The starting design was an 88-residue minibinder modelled against a transcriptional repressor from Mycobacteriales.

Target sequence: MARADHDLHPEPAGQRYARQLLRGHGLRCTVPRLVVLSALESARDRGHLTVAQIRDEVSAAGHEVDLTTVYRTVSTLVDATVLHALVVDERVASYGLTDTPHHHAVCTGCGAIDEVPAADLSAALAAARSGSRFALPDTAGLTLHGLCPTCQRA

Starting design: SEYEPFIELIEAVLKFEGYKGPKFKVKKKRKKKDYEIVELVDENGMPMTLVNTKEAMVIHTRYGNTLIKAIMNKYGIEVFFYPLKESQ

The two are predicted to dock like this:
């Protein structure tokens, strides 16, 4: 019989989510992975976070990790397709959860980030990823850069 | 070839953004020592240039009053829309 996955104490919903996500990807539930994923789940409404923002969220939740540990943790989670990287100006700028497929629009005027539910592009994106010599993960999204409505009015 | 699906993705992105049916066809290919340049044109004569290097595939094109740059590399796929400011 499989053992129950809960313990004697209630755990915060974010840590339960993080454990389930890690186990679903065959990853050990280390403290850095749990606190980073919990921080990203708590900040889901804000979208993607930089490494510094993740560290700040982890600190606000009462845990201490340095930036190097956060970098290593998010890199491992991206490699395992638990997180995806938002690429801006040919560099990784921030990280977000991959539990739903989505595309991003980034405002070139103010930096605002929005999610674009573009089902029409999914097949073409999948074909571009599978035909690429780059090792793009199945969860790699498409980032569109343009002016948001507010910046268009400026 | 490896760049054709990327061209087709950009055609789909342009259609998604409201541009009517662009279909780009290869006009000329140039092979250099470290990269390949592919020049394309659509049915209206609008140009596209794809540069295929070891590190990235980069597309430049113009559609209407918008300059478009697209990049595929090991980090992902980005498309940039640089609208020209219209006169009042």
């Amino acid at each position: 019989m499989a053992r129950a996955d809960h313990d004697l104490h209630p755990e915060p919903a974010g840590q339960r989510y993080a454990r389930q996500l890690l186990r679903g990807h065959g990853l050990r539930c280390t403290v850095p992975r749990l606190v980073v994923l919990s921080a990203l789940e708590s900040a889901r409404d804000r979208g993607h976070l930089t490494v510094a923002q993740i560290r700040d969220e982890v600190s606000a939740a009462g845990h201490e990790v340095d930036l190097t540990t956060v970098y290593r943790t998010v890199s491992t989670l991206v490699d395992a397709t638990v997180l995806h990287a938002l690429v801006v100006d040919e560099r990784v700028a921030s990280y977000g959860l991959t539990d739903t497929p989505h595309h991003h629009a980034v405002c070139t005027g103010c930096g605002a980030i929005d999610e674009v539910p573009a089902a029409d592009l999914s097949a073409a994106l999948a074909a571009a990823r599978s035909g690429s010599r780059f090792a793009l993960p199945d969860t790699a999204g498409l980032t569109l850069h343009g002016l948001c409505p507010t910046c268009q009015r400026a | 070839s490896e760049y054709e699906p990327f061209i087709e993705l950009i055609e789909a992105v342009l259609k998604f953004e409201g541009y009517k049916g662009p279909k780009f066809k290869v006009k000329k290919k140039r092979k250099k020592k470290d990269y390949e340049i592919v020049e394309l044109v659509d049915e209206n004569g609008m140009p596209m240039t794809l540069v295929n290097t070891k590190e990235a595939m980069v597309i430049h094109t113009r559609y209407g009053n918008t300059l478009i740059k697209a990049i595929m590399n090991k980090y992902g796929i980005e498309v940039f829309f640089y609208p020209l400011k219209e006169s009042q």

The binder's strand 6 paired with a target strand through backbone hydrogen bonds to T143 and H145. Along binder helix 1, L9, V13 and F16 covered a largely hydrophobic target surface including V116, L121, L125 and A128. Binder M72 rested against target F134 and L136, while binder E2, N52 and T53 made polar contacts with target R133. All structures and binding effects here come from computation, not measurement.

## Mutant 1: I59L

Binder I59, in strand 4, had no persistent contact with the target. The I59L variant was a keeper, predicted to bind better, and became the running best. Leucine made no steady contact either, so the interface does not explain the gain.

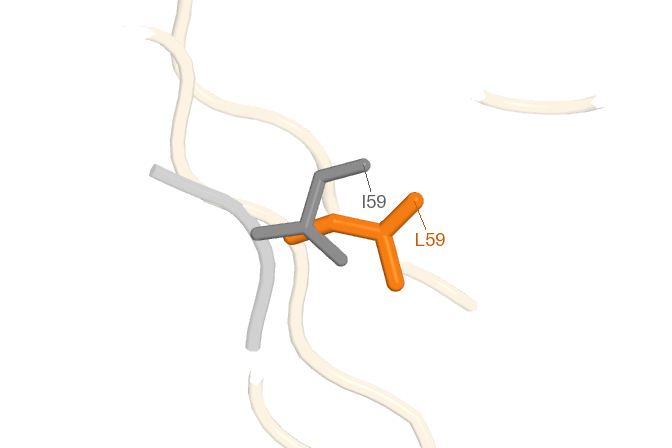
I59L, with no target residue near enough to draw; close-ups show old side chains in gray, new ones in orange and target residues in blue. Throughout, dashed lines are the polar contacts of just the one model drawn; only those that persist from model to model count as bonds in the text.

## Mutant 2: F16Q/E17L

In helix 1, F16 lay against target V116, A118 and L121, while E17 only grazed L144. The pair was a probable impairment to binding. Q16 kept L121 and hydrogen-bonded to target D120 but left V116 and A118, and L17 had no lasting contact. Losing aromatic cover may have hurt, though the two mutations cannot be separated.

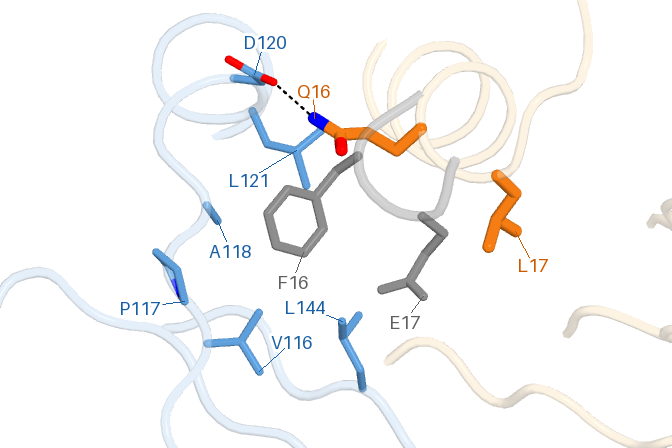
F16Q/E17L beside target V116, A118, D120, L121 and L144.

## Mutant 3: F16Y

This mutation added a hydroxyl to the ring lying on target V116, A118 and L121. The modelled interaction suffered. Y16 kept V116 and L121 but lost A118, and its hydroxyl found no hydrogen bond. Farther off, binder F81 gained contact with target L144, while I71 and E78 lost theirs with target E90 and V87, so the cost may not have been local.

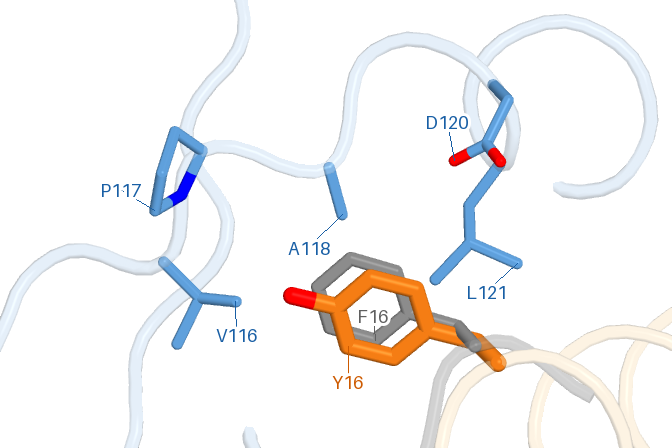
F16Y with target V116, P117, A118 and L121.

## Mutant 4: P22V

P22 sat in a binder loop without regularly touching the target. With P22V, predicted binding came out weaker than for the running best. Valine also stayed clear, and binder I71 lost target E90. Proline may have helped hold the loop's shape, but the contacts give no clear explanation.

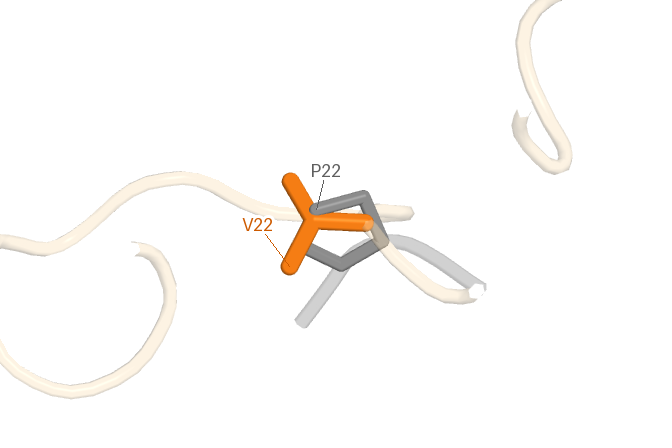
P22V, with no target residue close enough to be drawn.

## Mutant 5: V13E

V13, on helix 1, nestled against target L121. The V13E variant was one to drop, with far worse predicted binding, and no reliable bound arrangement emerged. The likely problem was forcing a carboxylate onto a hydrophobic surface, where it would shed water without gaining a partner.

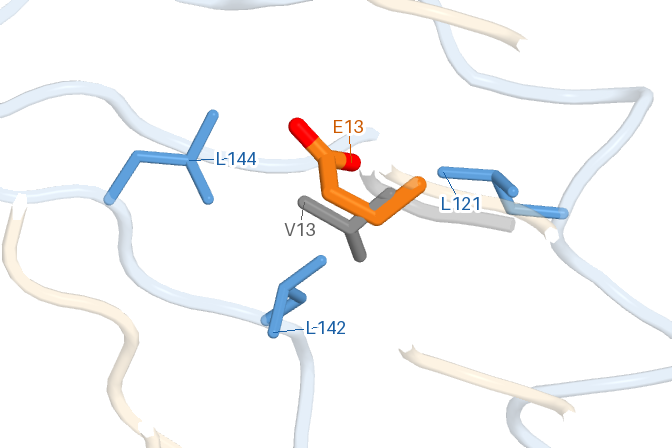
V13E near target L121, L142 and L144.

## Mutant 6: F16Y/F80Y

F16 covered target V116, A118 and L121, and F80, in strand 6, leaned on target H145. Together the tyrosines were a probable improvement and were carried forward with I59L. Y16 kept V116 and L121 and now hydrogen-bonded to the target's P117 backbone. Y80 kept H145 and added a hydrogen bond to the D89 backbone. Since F16Y alone had fared worse, F80Y probably made the difference, either directly or by helping Y16 settle.

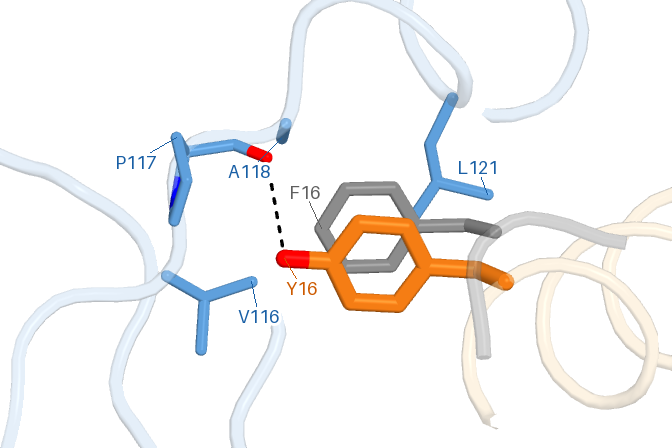
The F16Y mutation of this pair, with target V116, P117, A118 and L121.

## Mutant 7: E2D/Y80R

Binder E2 formed a salt bridge with target R133, and Y80 linked target H145 and the D89 backbone. The computed interaction suffered badly. D2 preserved the salt bridge, while R80 stayed on H145 but lost the hydrogen bond. Binder P5, I71 and Y75 also lost contacts. Removing the tyrosine is the more plausible cause, although neither mutation was tried alone.

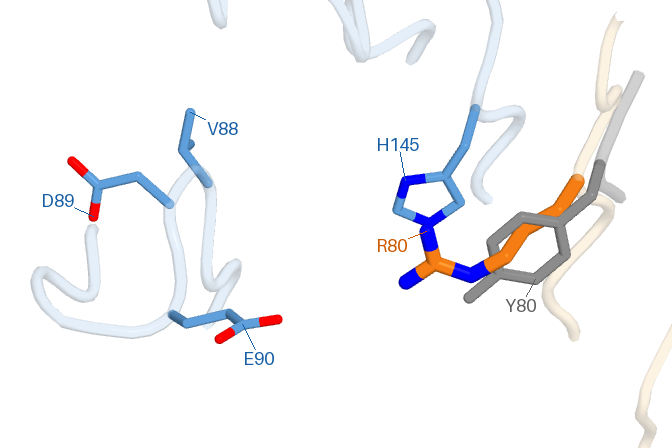
Y80R with target V88, D89, E90 and H145.

## Mutant 8: A56Q/I77L

A56, in strand 4, just brushed target R133 and F134. I77, in strand 6, packed against target L142 and paired with the T143 backbone. With A56Q/I77L, modelled binding came out much weaker than for the running best. Q56 added nothing, and L77 kept the old contacts and reached L125. However, binder M72 lost target S132 and L136, and I71 lost E90. Either new side chain could have disturbed the neighbouring packing.

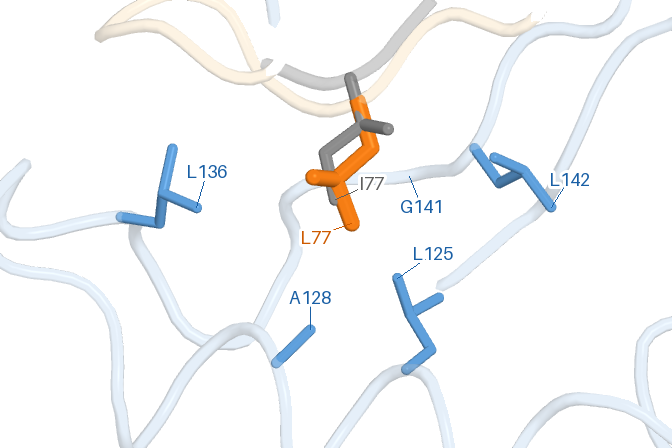
I77L among target L125, A128, L136 and L142.

## Mutant 9: F81H

F81 continued the strand pairing through a backbone hydrogen bond with target H145. The F81H variant was predicted to bind worse and was dropped. Histidine kept the pairing and even added a hydrogen bond to the H145 backbone, so the contacts do not account for the loss. Phenylalanine had touched target L144 in some models, hinting that a less polar ring suits this spot.

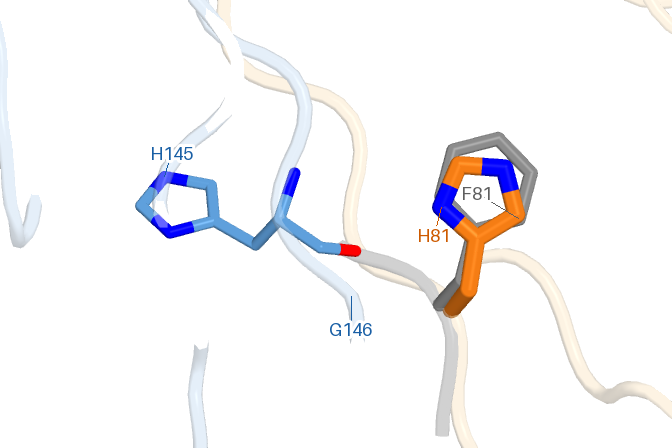
F81H beside target H145 and G146.

## Mutant 10: Y16W/E17N

Y16 touched target V116 and L121 and hydrogen-bonded to the P117 backbone, while E17 skimmed L144. This pair was a probable wash for binding, and the running best stood. W16 spread across V116, D120, L121 and L144 but gave up the hydrogen bond, and N17 made no steady contact. Broader packing may have offset the lost polar interaction.

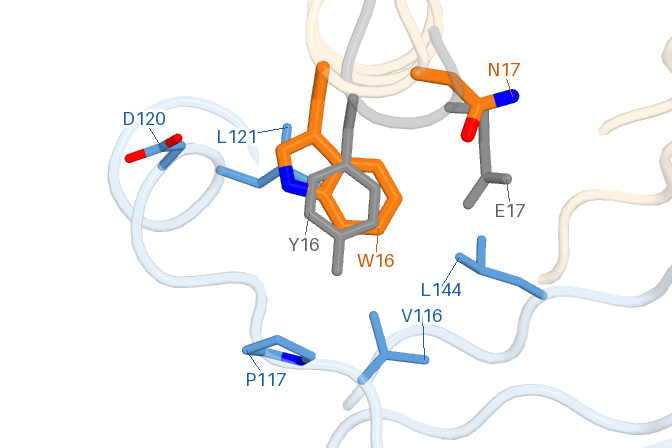
Y16W/E17N with target V116, P117, D120, L121 and L144.

## Mutant 11: E78P

In the running best, E78 of strand 6 packed against target V87 and V88 and hydrogen-bonded to H145 and the backbone of D89 and E90. The predicted interaction suffered severely with proline, and the binder could not be placed with confidence. Proline removes the carboxylate and lacks a backbone NH, so it probably both broke this network and distorted the pairing strand.

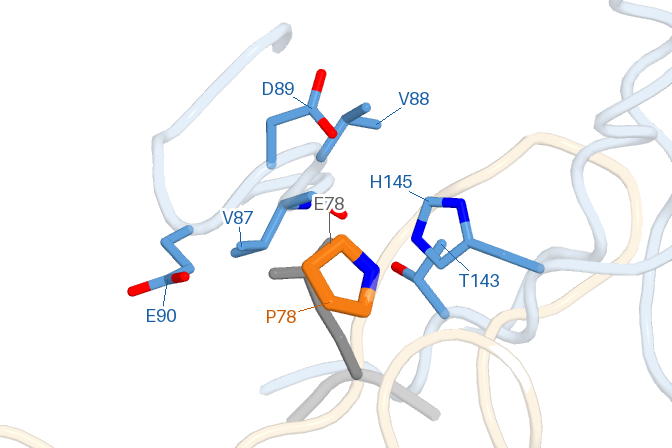
E78P laid onto the earlier design's pose, with target V87, V88, D89, E90 and H145.

## Mutant 12: I71K

I71, in strand 5, rested against target E90. With I71K, computed binding came out weaker than for the running best. Despite its opposite charge, lysine formed no salt bridge with E90 or any other steady contact. Binder Y75 lost target V87, and E78 lost V88 and its bond to the D89 backbone. Isoleucine may have helped seat this whole target segment.

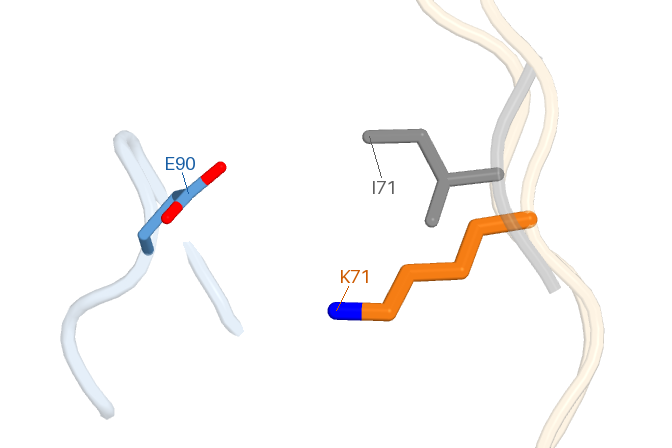
I71K near target E90.

## Mutant 13: E78K

This mutation reversed the charge on the glutamate that engaged target V87 through E90 and H145. The E78K variant was a discard, expected to bind far worse. Lysine only grazed T143 and H145, and binder P5, I71 and Y75 lost contacts too. The site probably needs a hydrogen-bond acceptor facing the target's backbone NH groups, which lysine cannot supply despite the acidic residues nearby.

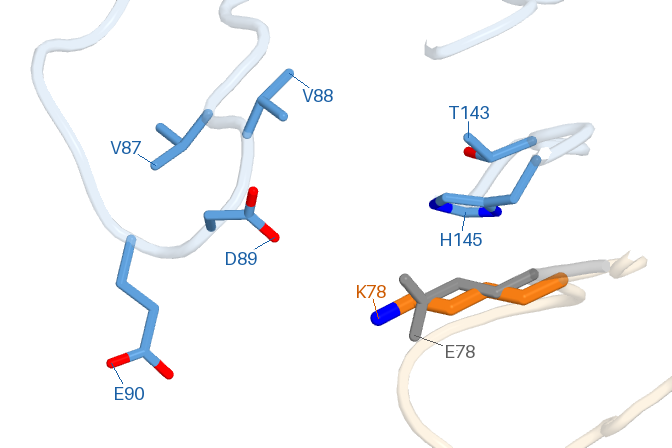
E78K with target V87, V88, D89, E90, T143 and H145.

## Mutant 14: A56R

Binder A56 made only glancing contact with target R133 and F134. A56R was a probable improvement in binding and joined the running best. Arginine reached target E90, packing against it and forming a salt bridge. Binder Y80 also gained a further hydrogen bond to D89, and M72 picked up target A128. A long, positive side chain apparently suited the acidic loop from this position.

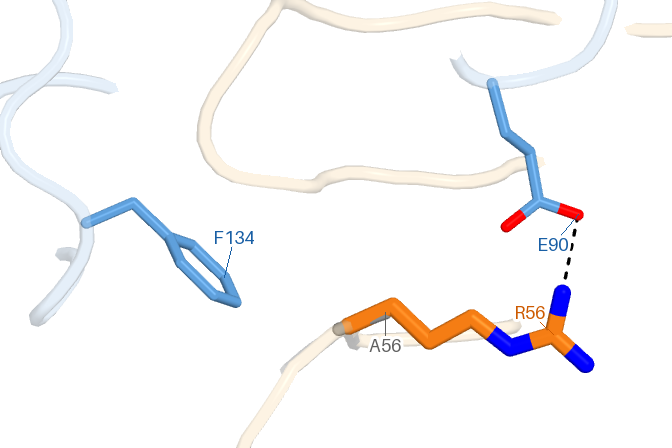
A56R with target E90 and F134.

## Mutant 15: R56K/V79A

R56 packed and formed a salt bridge with target E90. V79, in strand 6, paired with the T143 and H145 backbone and rested its side chain on L144. The modelled interaction suffered heavily. K56 kept the salt bridge and A79 kept the backbone bonds, but both lost their packing. This suggests that charge and strand pairing were not enough, though the blame cannot be divided between the mutations.

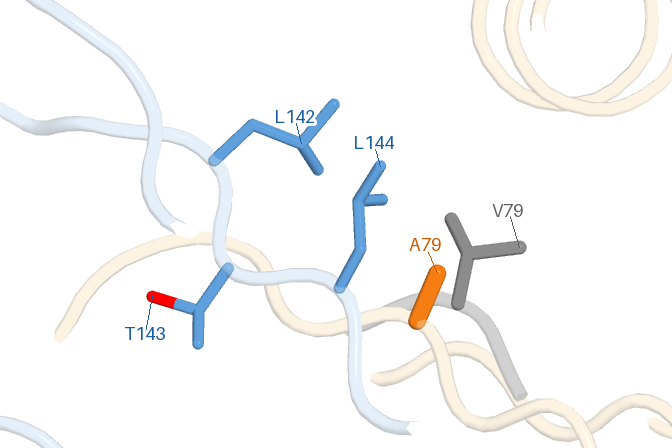
V79A beside target L142, T143 and L144.

## Mutant 16: E78D

This mutation kept the charge but shortened the side chain that contacted target V87, V88, H145 and the D89 and E90 backbone. With E78D, predicted binding came out far weaker than for the running best, and no dependable pose was found. Aspartate was probably too short to make the same bonds. Taken with proline and lysine, this suggests that both reach and chemistry matter here.

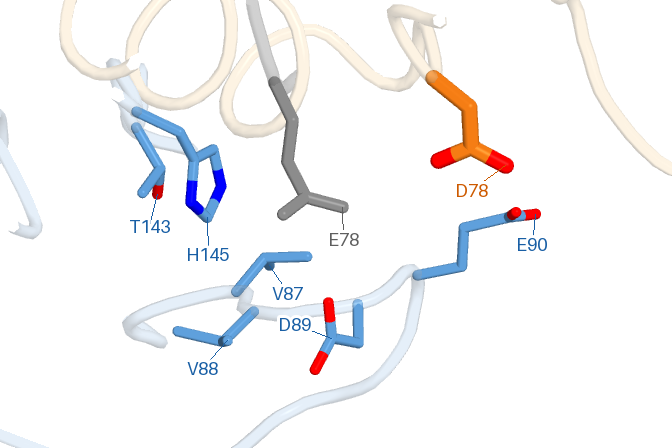
E78D laid onto the earlier design's pose, with target V87, V88, D89, E90 and H145.

## What the target wants

The best design overall was mutant 14, carrying F16Y/A56R/I59L/F80Y. It had a confidently modelled interface and was predicted to bind far better than the starting design.

Final design: SEYEPFIELIEAVLKYEGYKGPKFKVKKKRKKKDYEIVELVDENGMPMTLVNTKERMVLHTRYGNTLIKAIMNKYGIEVYFYPLKESQ

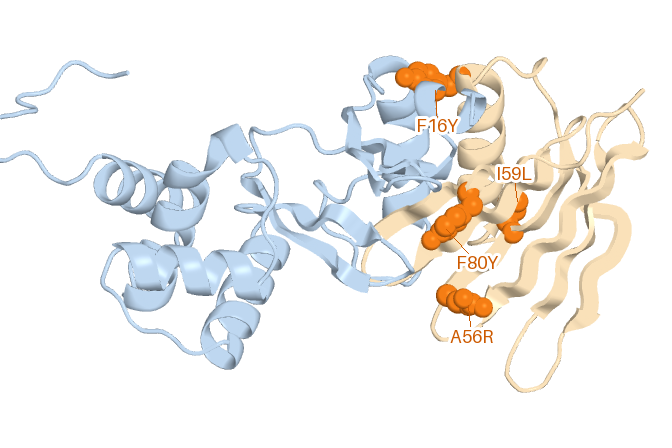
The final complex, with the target in pale blue, the binder in pale orange and side chains that differ from the start as orange spheres.

The predictions favor a binder strand paired with target T143 to H145, carrying I77, V79 and F81, with isoleucine and valine packed against target L142 and L144. Beside it, they favor hydrophobic residues at binder positions 9, 13 and 72 and an aromatic ring at 16, covering the surface around target L121, L125 and A128. Binder E2, N52 and T53 held target R133 in both the starting and final models, although their importance was never isolated.

At the target's D89/E90 loop, the predictions favor glutamate at binder position 78, tyrosine at 80, arginine at 56 and isoleucine at 71. They argue against replacing E78, even with aspartate, putting an acid at 13, or trimming side chains that pack. Positive charge near that loop was no general solution: it helped at 56, where arginine reached E90, but lowered predicted binding at 71 and 78, where it displaced useful contacts.